Changing a nanobody against an EthD family reductase

The target is a reductase of the EthD family, from Alphaproteobacteria.

Target sequence: MAVAQLLVYSNPAAGKEAEYNRWYDEQHIPDLLKIPGVVAAQRFTTDGGEWSYVTVYELDTADQAMVMEGIQSRVDTPAMVMSDAIDLETVKMVFCAAASPRQSR

Starting nanobody: QVQLVESGGGLVQAGGSLRLSCAASGISIRFYTIAWYRQDPGKQRALVARIYPNGSTIYDDSVKGRFTISRDNAKNTVHLQMNSLKPEDTAVYYCNAEASFLGLDYWGQGTQVTVSS

Backbone model:
């Protein structure tokens, strides 16, 4: 049950989009899903602008410090393998807490 | 455990050259922005040169054309080639590794550079 989201905007490194998508789908998402508090993930393409892709992680906690520590302790270890195919210069992370109850039709 | 170890400092006459090295362990520098900072007594550390994961670089205006930052990801080291040294380049130089979008920030212990006239 999601109570918050982590949005991660990113771009492939120049000329490495196929490698970026394979790594993201096959390695990165699975690694992130093992972090306590991260319960689901979905990647989206954007309609332009500074970022070509955004990943939405659904969180079962609003404790963003806990989630960030989970990422920090794993990055560049076997628990979270990184890739040259992501442009780290443009990565933007946004933690989002619910501002309202979920509404639906 | 992350460690950054600077070397290559020392005493050199004006007009000379030094090559500073920063050896990293516990992280792969490939994924970090690496920088050299200098510190004068009583002042905050000031940026000298920075190299991003994609290889692009930024230099302080006072060192442009004289200093070159480079990275060797295979050896997990970063270098600062310091040419045409001036007495005003005298300072303690620190290596910094940063992944700012993750809030990670590591520093070495510093190496003294002294340029005599």
């Amino acid at each position: 049950m999601a109570v918050a989201q982590l949005l991660v905007y990113s771009n492939p490194a120049a000329g490495k989009e196929a490698e970026y998508n394979r790594w993201y789908d096959e390695q990165h998402i699975p690694d992130l899903l093992k972090i306590p508090g991260v319960v689901a993930a979905q990647r989206f393409t954007t309609d332009g602008g500074e970022w070509s892709y955004v990943t939405v992680y659904e969180l079962d906690t609003a404790d963003q410090a806990m989630v960030m520590e989970g990422i920090q302790s794993r990055v560049d270890t076997p628990a979270m393998v990184m890739s040259d195919a992501i442009d780290l210069e443009t990565v933007k992370m946004v933690f989002c807490a619910a501002a309202s109850p979920r509404q639906s039709r | 455990q992350v460690q950054l170890v600077e070397s290559g400092g020392g005493l050199v006459q004006a007009g000379g050259s030094l090559r500073l090295s920063c050896a990293a362990s516990g992280i792969s520098i490939r994924f970090y922005t690496i920088a050299w900072y200098r510190q004068d007594p009583g002042k905050q550390r000031a940026l000298v040169a920075r190299i991003y994961p994609n290889g692009s670089t930024i230099y302080d205006d006072s060192v442009k054309g004289r200093f070159t930052i480079s990275r060797d990801n295979a050896k997990n080291t970063v270098h600062l080639q310091m040419n045409s040294l001036k007495p005003e380049d005298t300072a303690v130089y620190y290596c910094n590794a940063e992944a700012s979008f993750l809030g990670l920030d590591y520093w070495g212990q510093g190496t003294q550079v002294t340029v005599s006239s």

The site spans helical residues (Met68, Ile71, Gln72, Leu88, Glu89), loop residues (Val75, Asp76, Met82, Ser83, Asp84, Val91) and Met93 on a strand. Both chains are numbered sequentially, with no antibody numbering scheme. All structures here are modeled, so every effect on binding is a prediction, not a measurement. Each mutant is built from the running best and compared with it.

1. Changing proline 53 to threonine in CDR2 gives a large predicted gain. Pro53 rests against the target's Leu88 and Glu89, whereas Thr53 hydrogen-bonds to Glu89 through both backbone and side chain. Proline has neither a backbone NH nor a hydroxyl, so supplying donors to this carboxylate probably explains the gain. This mutant becomes the running best.

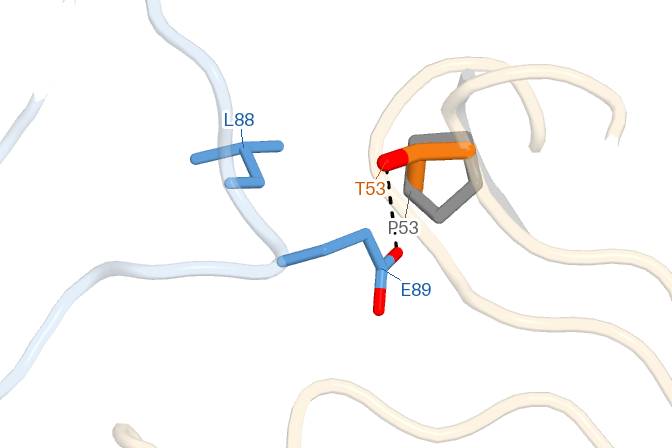
Proline 53 to threonine beside Leu88 and Glu89, with the old side chain gray, the new one orange and target residues blue. Dashes in these pictures mark polar contacts in a single prediction; some don't hold up in repeat predictions, and the text doesn't count them.

2. With serine 28 to threonine in CDR1 and tyrosine 52 to leucine in CDR2, the nanobody is more likely to bind, by the model. Thr28 keeps serine's hydrogen bonds to the target's Asp76, and Leu52 lies against Glu89 as tyrosine did. The neighboring Thr53 shifts its packing from Glu89 to Leu88. These similar contacts do not reveal which change helps, and both carry forward.

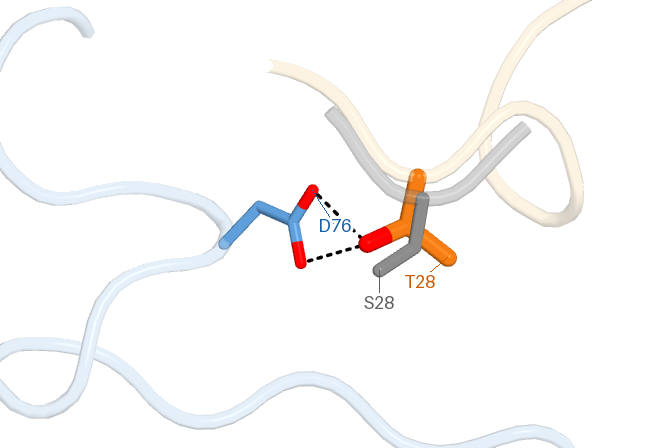
Serine 28 to threonine, with the target's Asp76.

3. Phenylalanine 31 to lysine in CDR1, paired with asparagine 54 to arginine in CDR2, brings a large predicted loss. The model cannot place this mutant reliably. Phe31 had covered the target's Asp76, Met82 and Leu88, while Asn54 only grazed Glu89. Lysine is plausibly a poor substitute for a ring on that partly hydrophobic surface, though Arg54 may contribute. Neither change is kept.

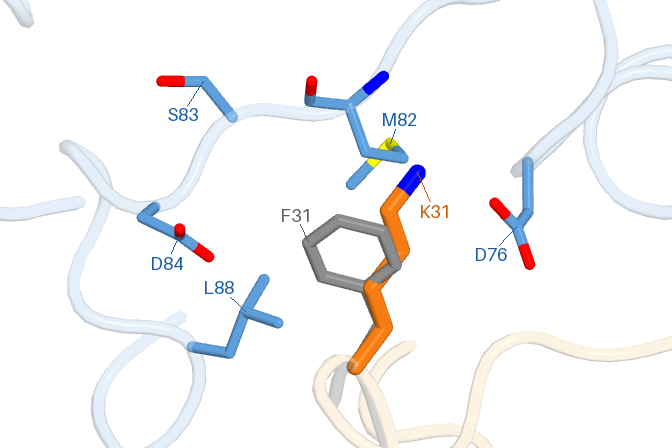
Phenylalanine 31 to lysine, laid onto the earlier design's pose, with the target's Asp76, Met82, Ser83, Asp84 and Leu88.

4. Phenylalanine 101 to aspartate in CDR3 makes binding far less likely, by the model. The ring had sat on the target's Leu88, Val91 and Met93, and without it no dependable pose emerges. A short, charged side chain presumably cannot cover this greasy patch and is costly to bury there. Phe101 stays.

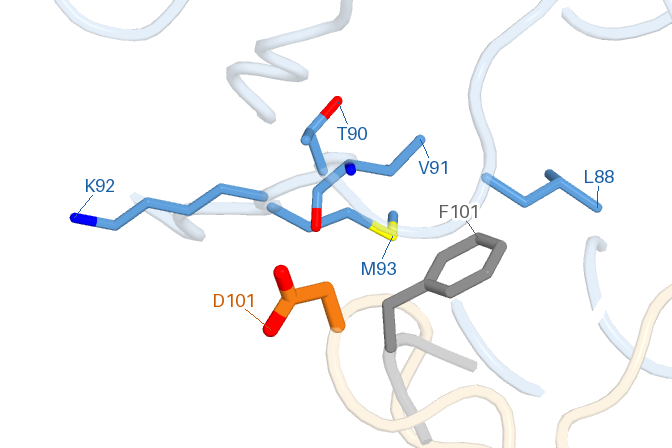
Phenylalanine 101 to aspartate, with the target's Leu88, Thr90, Val91, Lys92 and Met93.

5. Combining threonine 53 to isoleucine with phenylalanine 101 to methionine produces a large predicted loss. The binding mode becomes uncertain. Isoleucine lacks the hydroxyl that bonded to the target's Glu89, and methionine puts a flexible chain where a flat ring met Leu88, Val91 and Met93. Either could be responsible, and both are dropped.

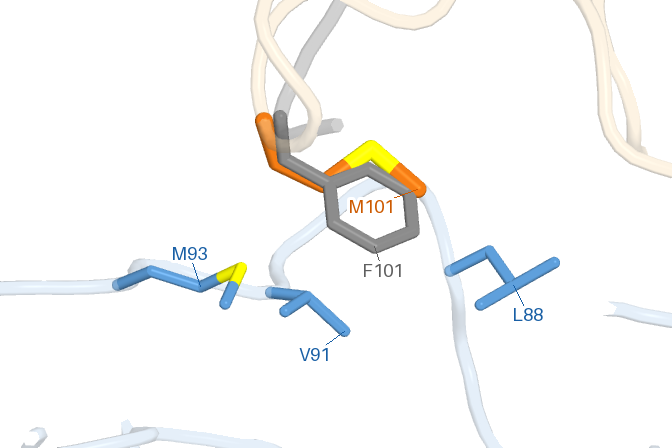
Phenylalanine 101 to methionine, with the target's Leu88, Val91 and Met93.

6. The mutant with threonine 53 to glutamate and, in CDR3, leucine 104 to asparagine is much less likely to bind, by the model. It has no trustworthy pose. Glu53 would set a negative charge beside the target's Glu89, and Asn104 removes the leucine that leaned on Gln72. Both are plausible costs, and the running best stands.

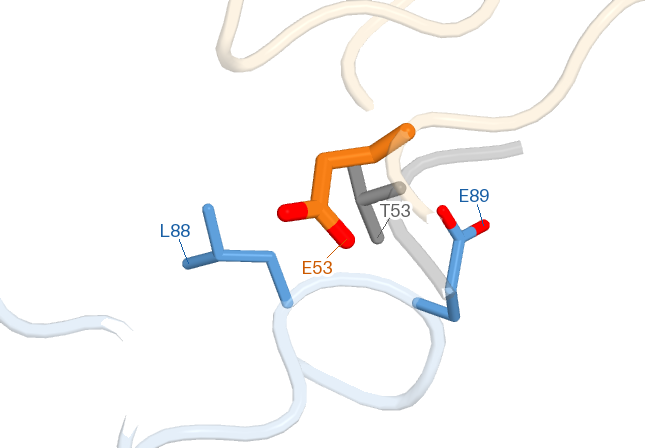
Threonine 53 to glutamate, with the target's Leu88 and Glu89.

7. Two CDR1 changes, isoleucine 27 to arginine and phenylalanine 31 to aspartate, lead to a large predicted loss. Ile27 hardly reached the target, while Arg27 hydrogen-bonds to the backbone of its Gln72 and Ser73. Asp31 still touches Met82 and Leu88 but brings a like charge close to Asp76, and the binder's Thr28 loses its hydrogen bonds to that residue. Repulsion and the missing ring may outweigh the new bonds. The pair is discarded.

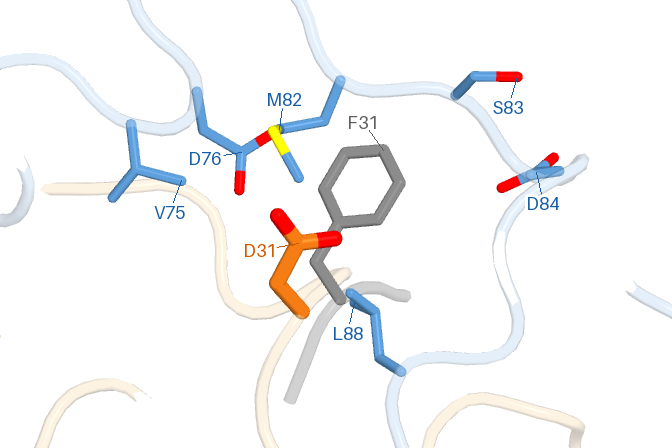
Phenylalanine 31 to aspartate, with the target's Val75, Asp76, Met82, Ser83, Asp84 and Leu88.

8. A large predicted loss follows from arginine 30 to glutamate in CDR1 together with leucine 102 to methionine in CDR3. Arg30 had formed a salt bridge with the target's Asp84, and Leu102 had packed against Val75 while its backbone bonded to Gln72. The mutant finds no convincing placement. Charge reversal beside Asp84 is the likelier cause, but the two effects are not separated, and neither change stays.

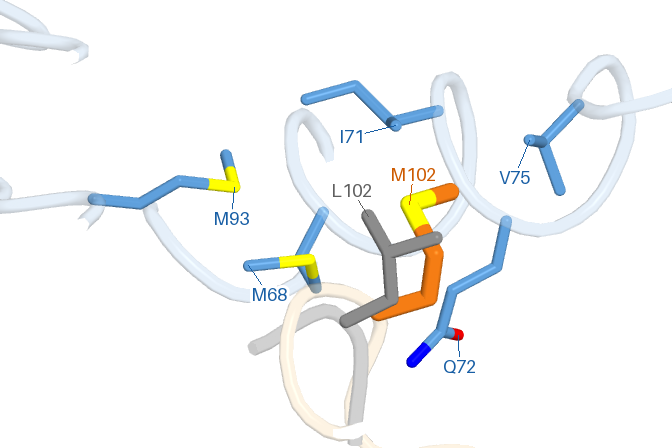
Leucine 102 to methionine, laid onto the earlier design's pose, with the target's Met68, Ile71, Gln72, Val75 and Met93.

9. Threonine 33 to isoleucine in CDR1, along with leucine 52 to isoleucine, leaves the nanobody less likely to bind, by the model. Thr33 had hydrogen-bonded to the target's Glu89, which Ile33 only brushes. Ile52 packs against Glu89 as leucine did. The lost bond or the altered side-chain shapes could be the cost, and the running best is unchanged.

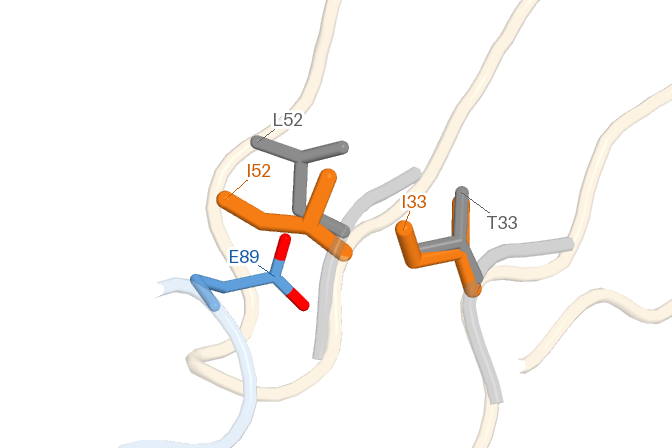
Leucine 52 to isoleucine and threonine 33 to isoleucine, with the target's Glu89.

10. On its own, leucine 104 to valine gives a predicted loss. Both side chains touch the target's Gln72, but valine is one carbon shorter and probably covers it less fully. Leu104 is retained.

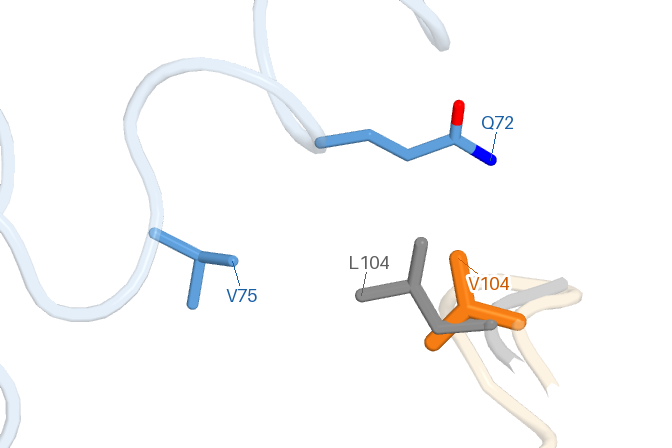
Leucine 104 to valine, with the target's Gln72 and Val75.

11. Changing both threonine 28 to serine and threonine 53 to serine makes the mutant far less likely to bind, by the model. Ser28 keeps the side-chain bond to the target's Asp76 but loses the backbone one. Ser53 keeps both bonds to Glu89 but no longer packs on Leu88, and the binder's Phe101 slips off Met93. The hydroxyls survive, which suggests that threonine's methyl group matters at one or both positions. Both threonines stay.

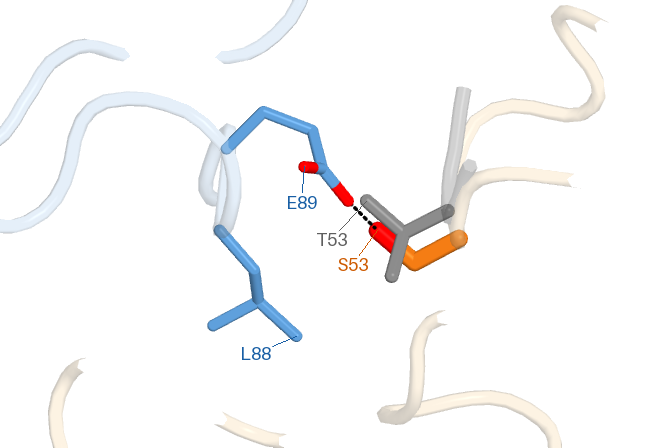
Threonine 53 to serine, with the target's Leu88 and Glu89.

12. Isoleucine 29 to valine in CDR1, with phenylalanine 101 to tyrosine, yields a predicted gain. Neither residue at 29 makes lasting contact with the target. Tyr101 keeps an aromatic ring on the target's Leu88 and Val91 but gives up Met93. The contacts do not explain the gain, and the pair enters the running best.

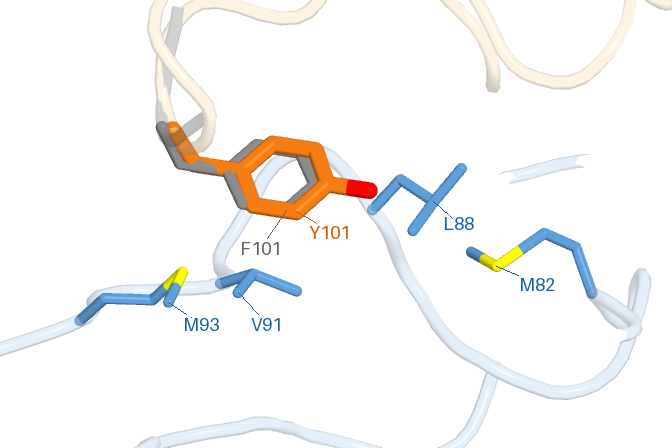
Phenylalanine 101 to tyrosine, with the target's Met82, Leu88, Val91 and Met93.

13. After threonine 33 to valine and, in CDR3, glycine 103 to asparagine, binding is more likely, by the model. In the running best Thr33 now only skims the target's Glu89, so Val33, which does the same, sacrifices no steady hydrogen bond. Position 103 stays at the fringe of Gln72. No new contact accounts for the result, and both changes carry forward.

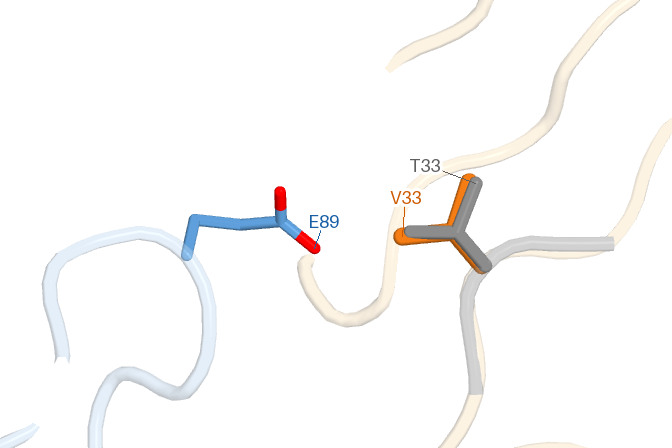
Threonine 33 to valine, with the target's Glu89.

14. Threonine 53 to isoleucine, this time alone, results in a predicted loss. Ile53 packs against the target's Leu88 and Glu89 and keeps the backbone bond to Glu89, but the side-chain bond is gone. Read alongside the serine mutant, this suggests that the position wants a hydroxyl and a little nonpolar bulk together. Thr53 remains.

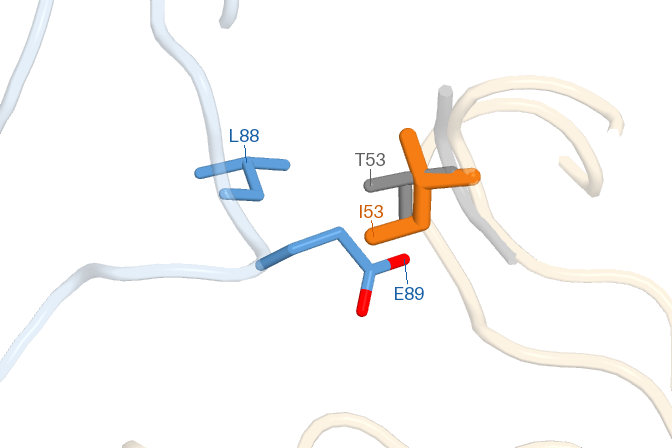
Threonine 53 to isoleucine, with the target's Leu88 and Glu89.

15. For tyrosine 32 to histidine in CDR1 plus leucine 52 to histidine, the result is a large predicted loss. Tyr32 lightly touched the target's Val75 and Asp76, and His32 grazes only Asp76. His52 adds a hydrogen bond to Glu89, but the binder's Thr53 loses its packing on Leu88. The extra bond may not repay that shift or the loss of Tyr32. Both changes are set aside.

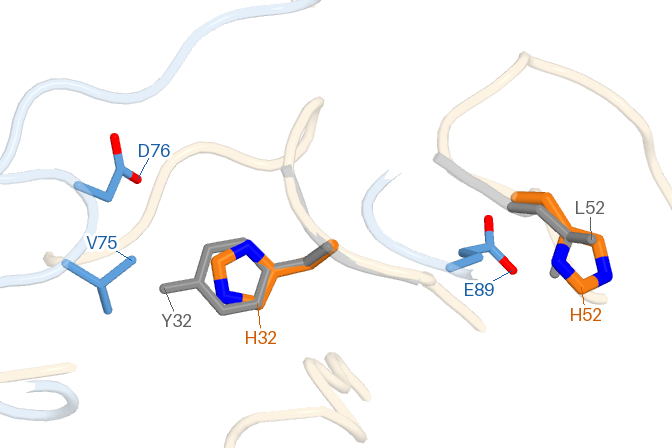
Leucine 52 to histidine and tyrosine 32 to histidine, with the target's Val75, Asp76 and Glu89.

16. Trimming leucine 104 to alanine makes the nanobody much less likely to bind, by the model. Ala104 no longer holds contact with the target's Gln72. Farther away, the binder's Thr28 loses its backbone bond to Asp76 and Phe31 leaves Ser83. Alanine costs more than valine did, which suggests that leucine's reach helps seat the whole nanobody. Leu104 stays.

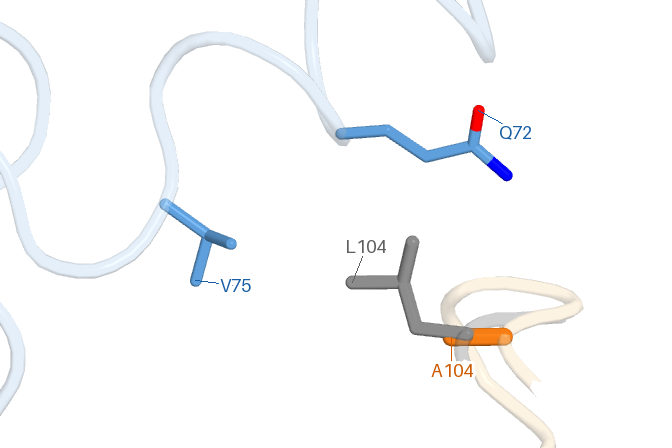
Leucine 104 to alanine, with the target's Gln72 and Val75.

The best design overall is mutant 13, which differs from the start by Thr28, Val29, Val33, Leu52, Thr53, Tyr101 and Asn103. It shows a large predicted gain over the starting nanobody, and its interface is modeled with confidence.

Final nanobody: QVQLVESGGGLVQAGGSLRLSCAASGITVRFYVIAWYRQDPGKQRALVARILTNGSTIYDDSVKGRFTISRDNAKNTVHLQMNSLKPEDTAVYYCNAEASYLNLDYWGQGTQVTVSS

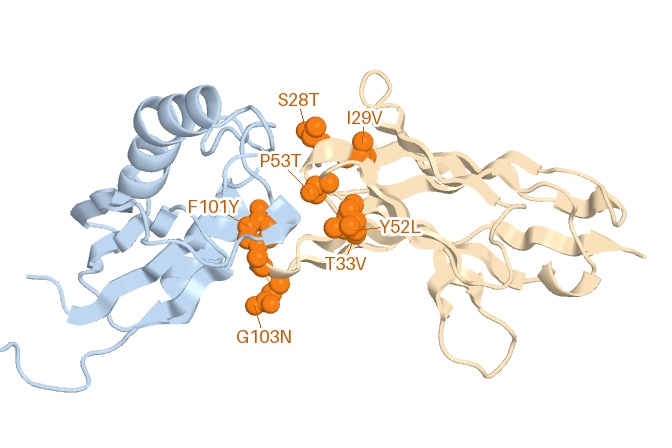
The final complex, with the target pale blue, the binder pale orange and side chains that differ from the start as orange spheres.

Against this target, the predictions favor aromatic rings on the hydrophobic surface: the binder's Phe31 over Met82 and Leu88, and tyrosine or phenylalanine at 101 over Leu88 and Val91. They favor polar partners for the target's acids, with Thr28 at Asp76, Arg30 at Asp84 and Thr53 at Glu89. Leucines at 52, 102 and 104 complete the interface against Glu89, Val75 and Gln72, respectively. Single changes support Thr53, a ring at 101 and Leu104 most directly, while the other preferences rest on paired changes.

The predictions disfavor charged replacements for either ring, negative charges beside the target's acids, and shorter side chains at 104. They also caution against adding a hydrogen bond at the expense of existing packing.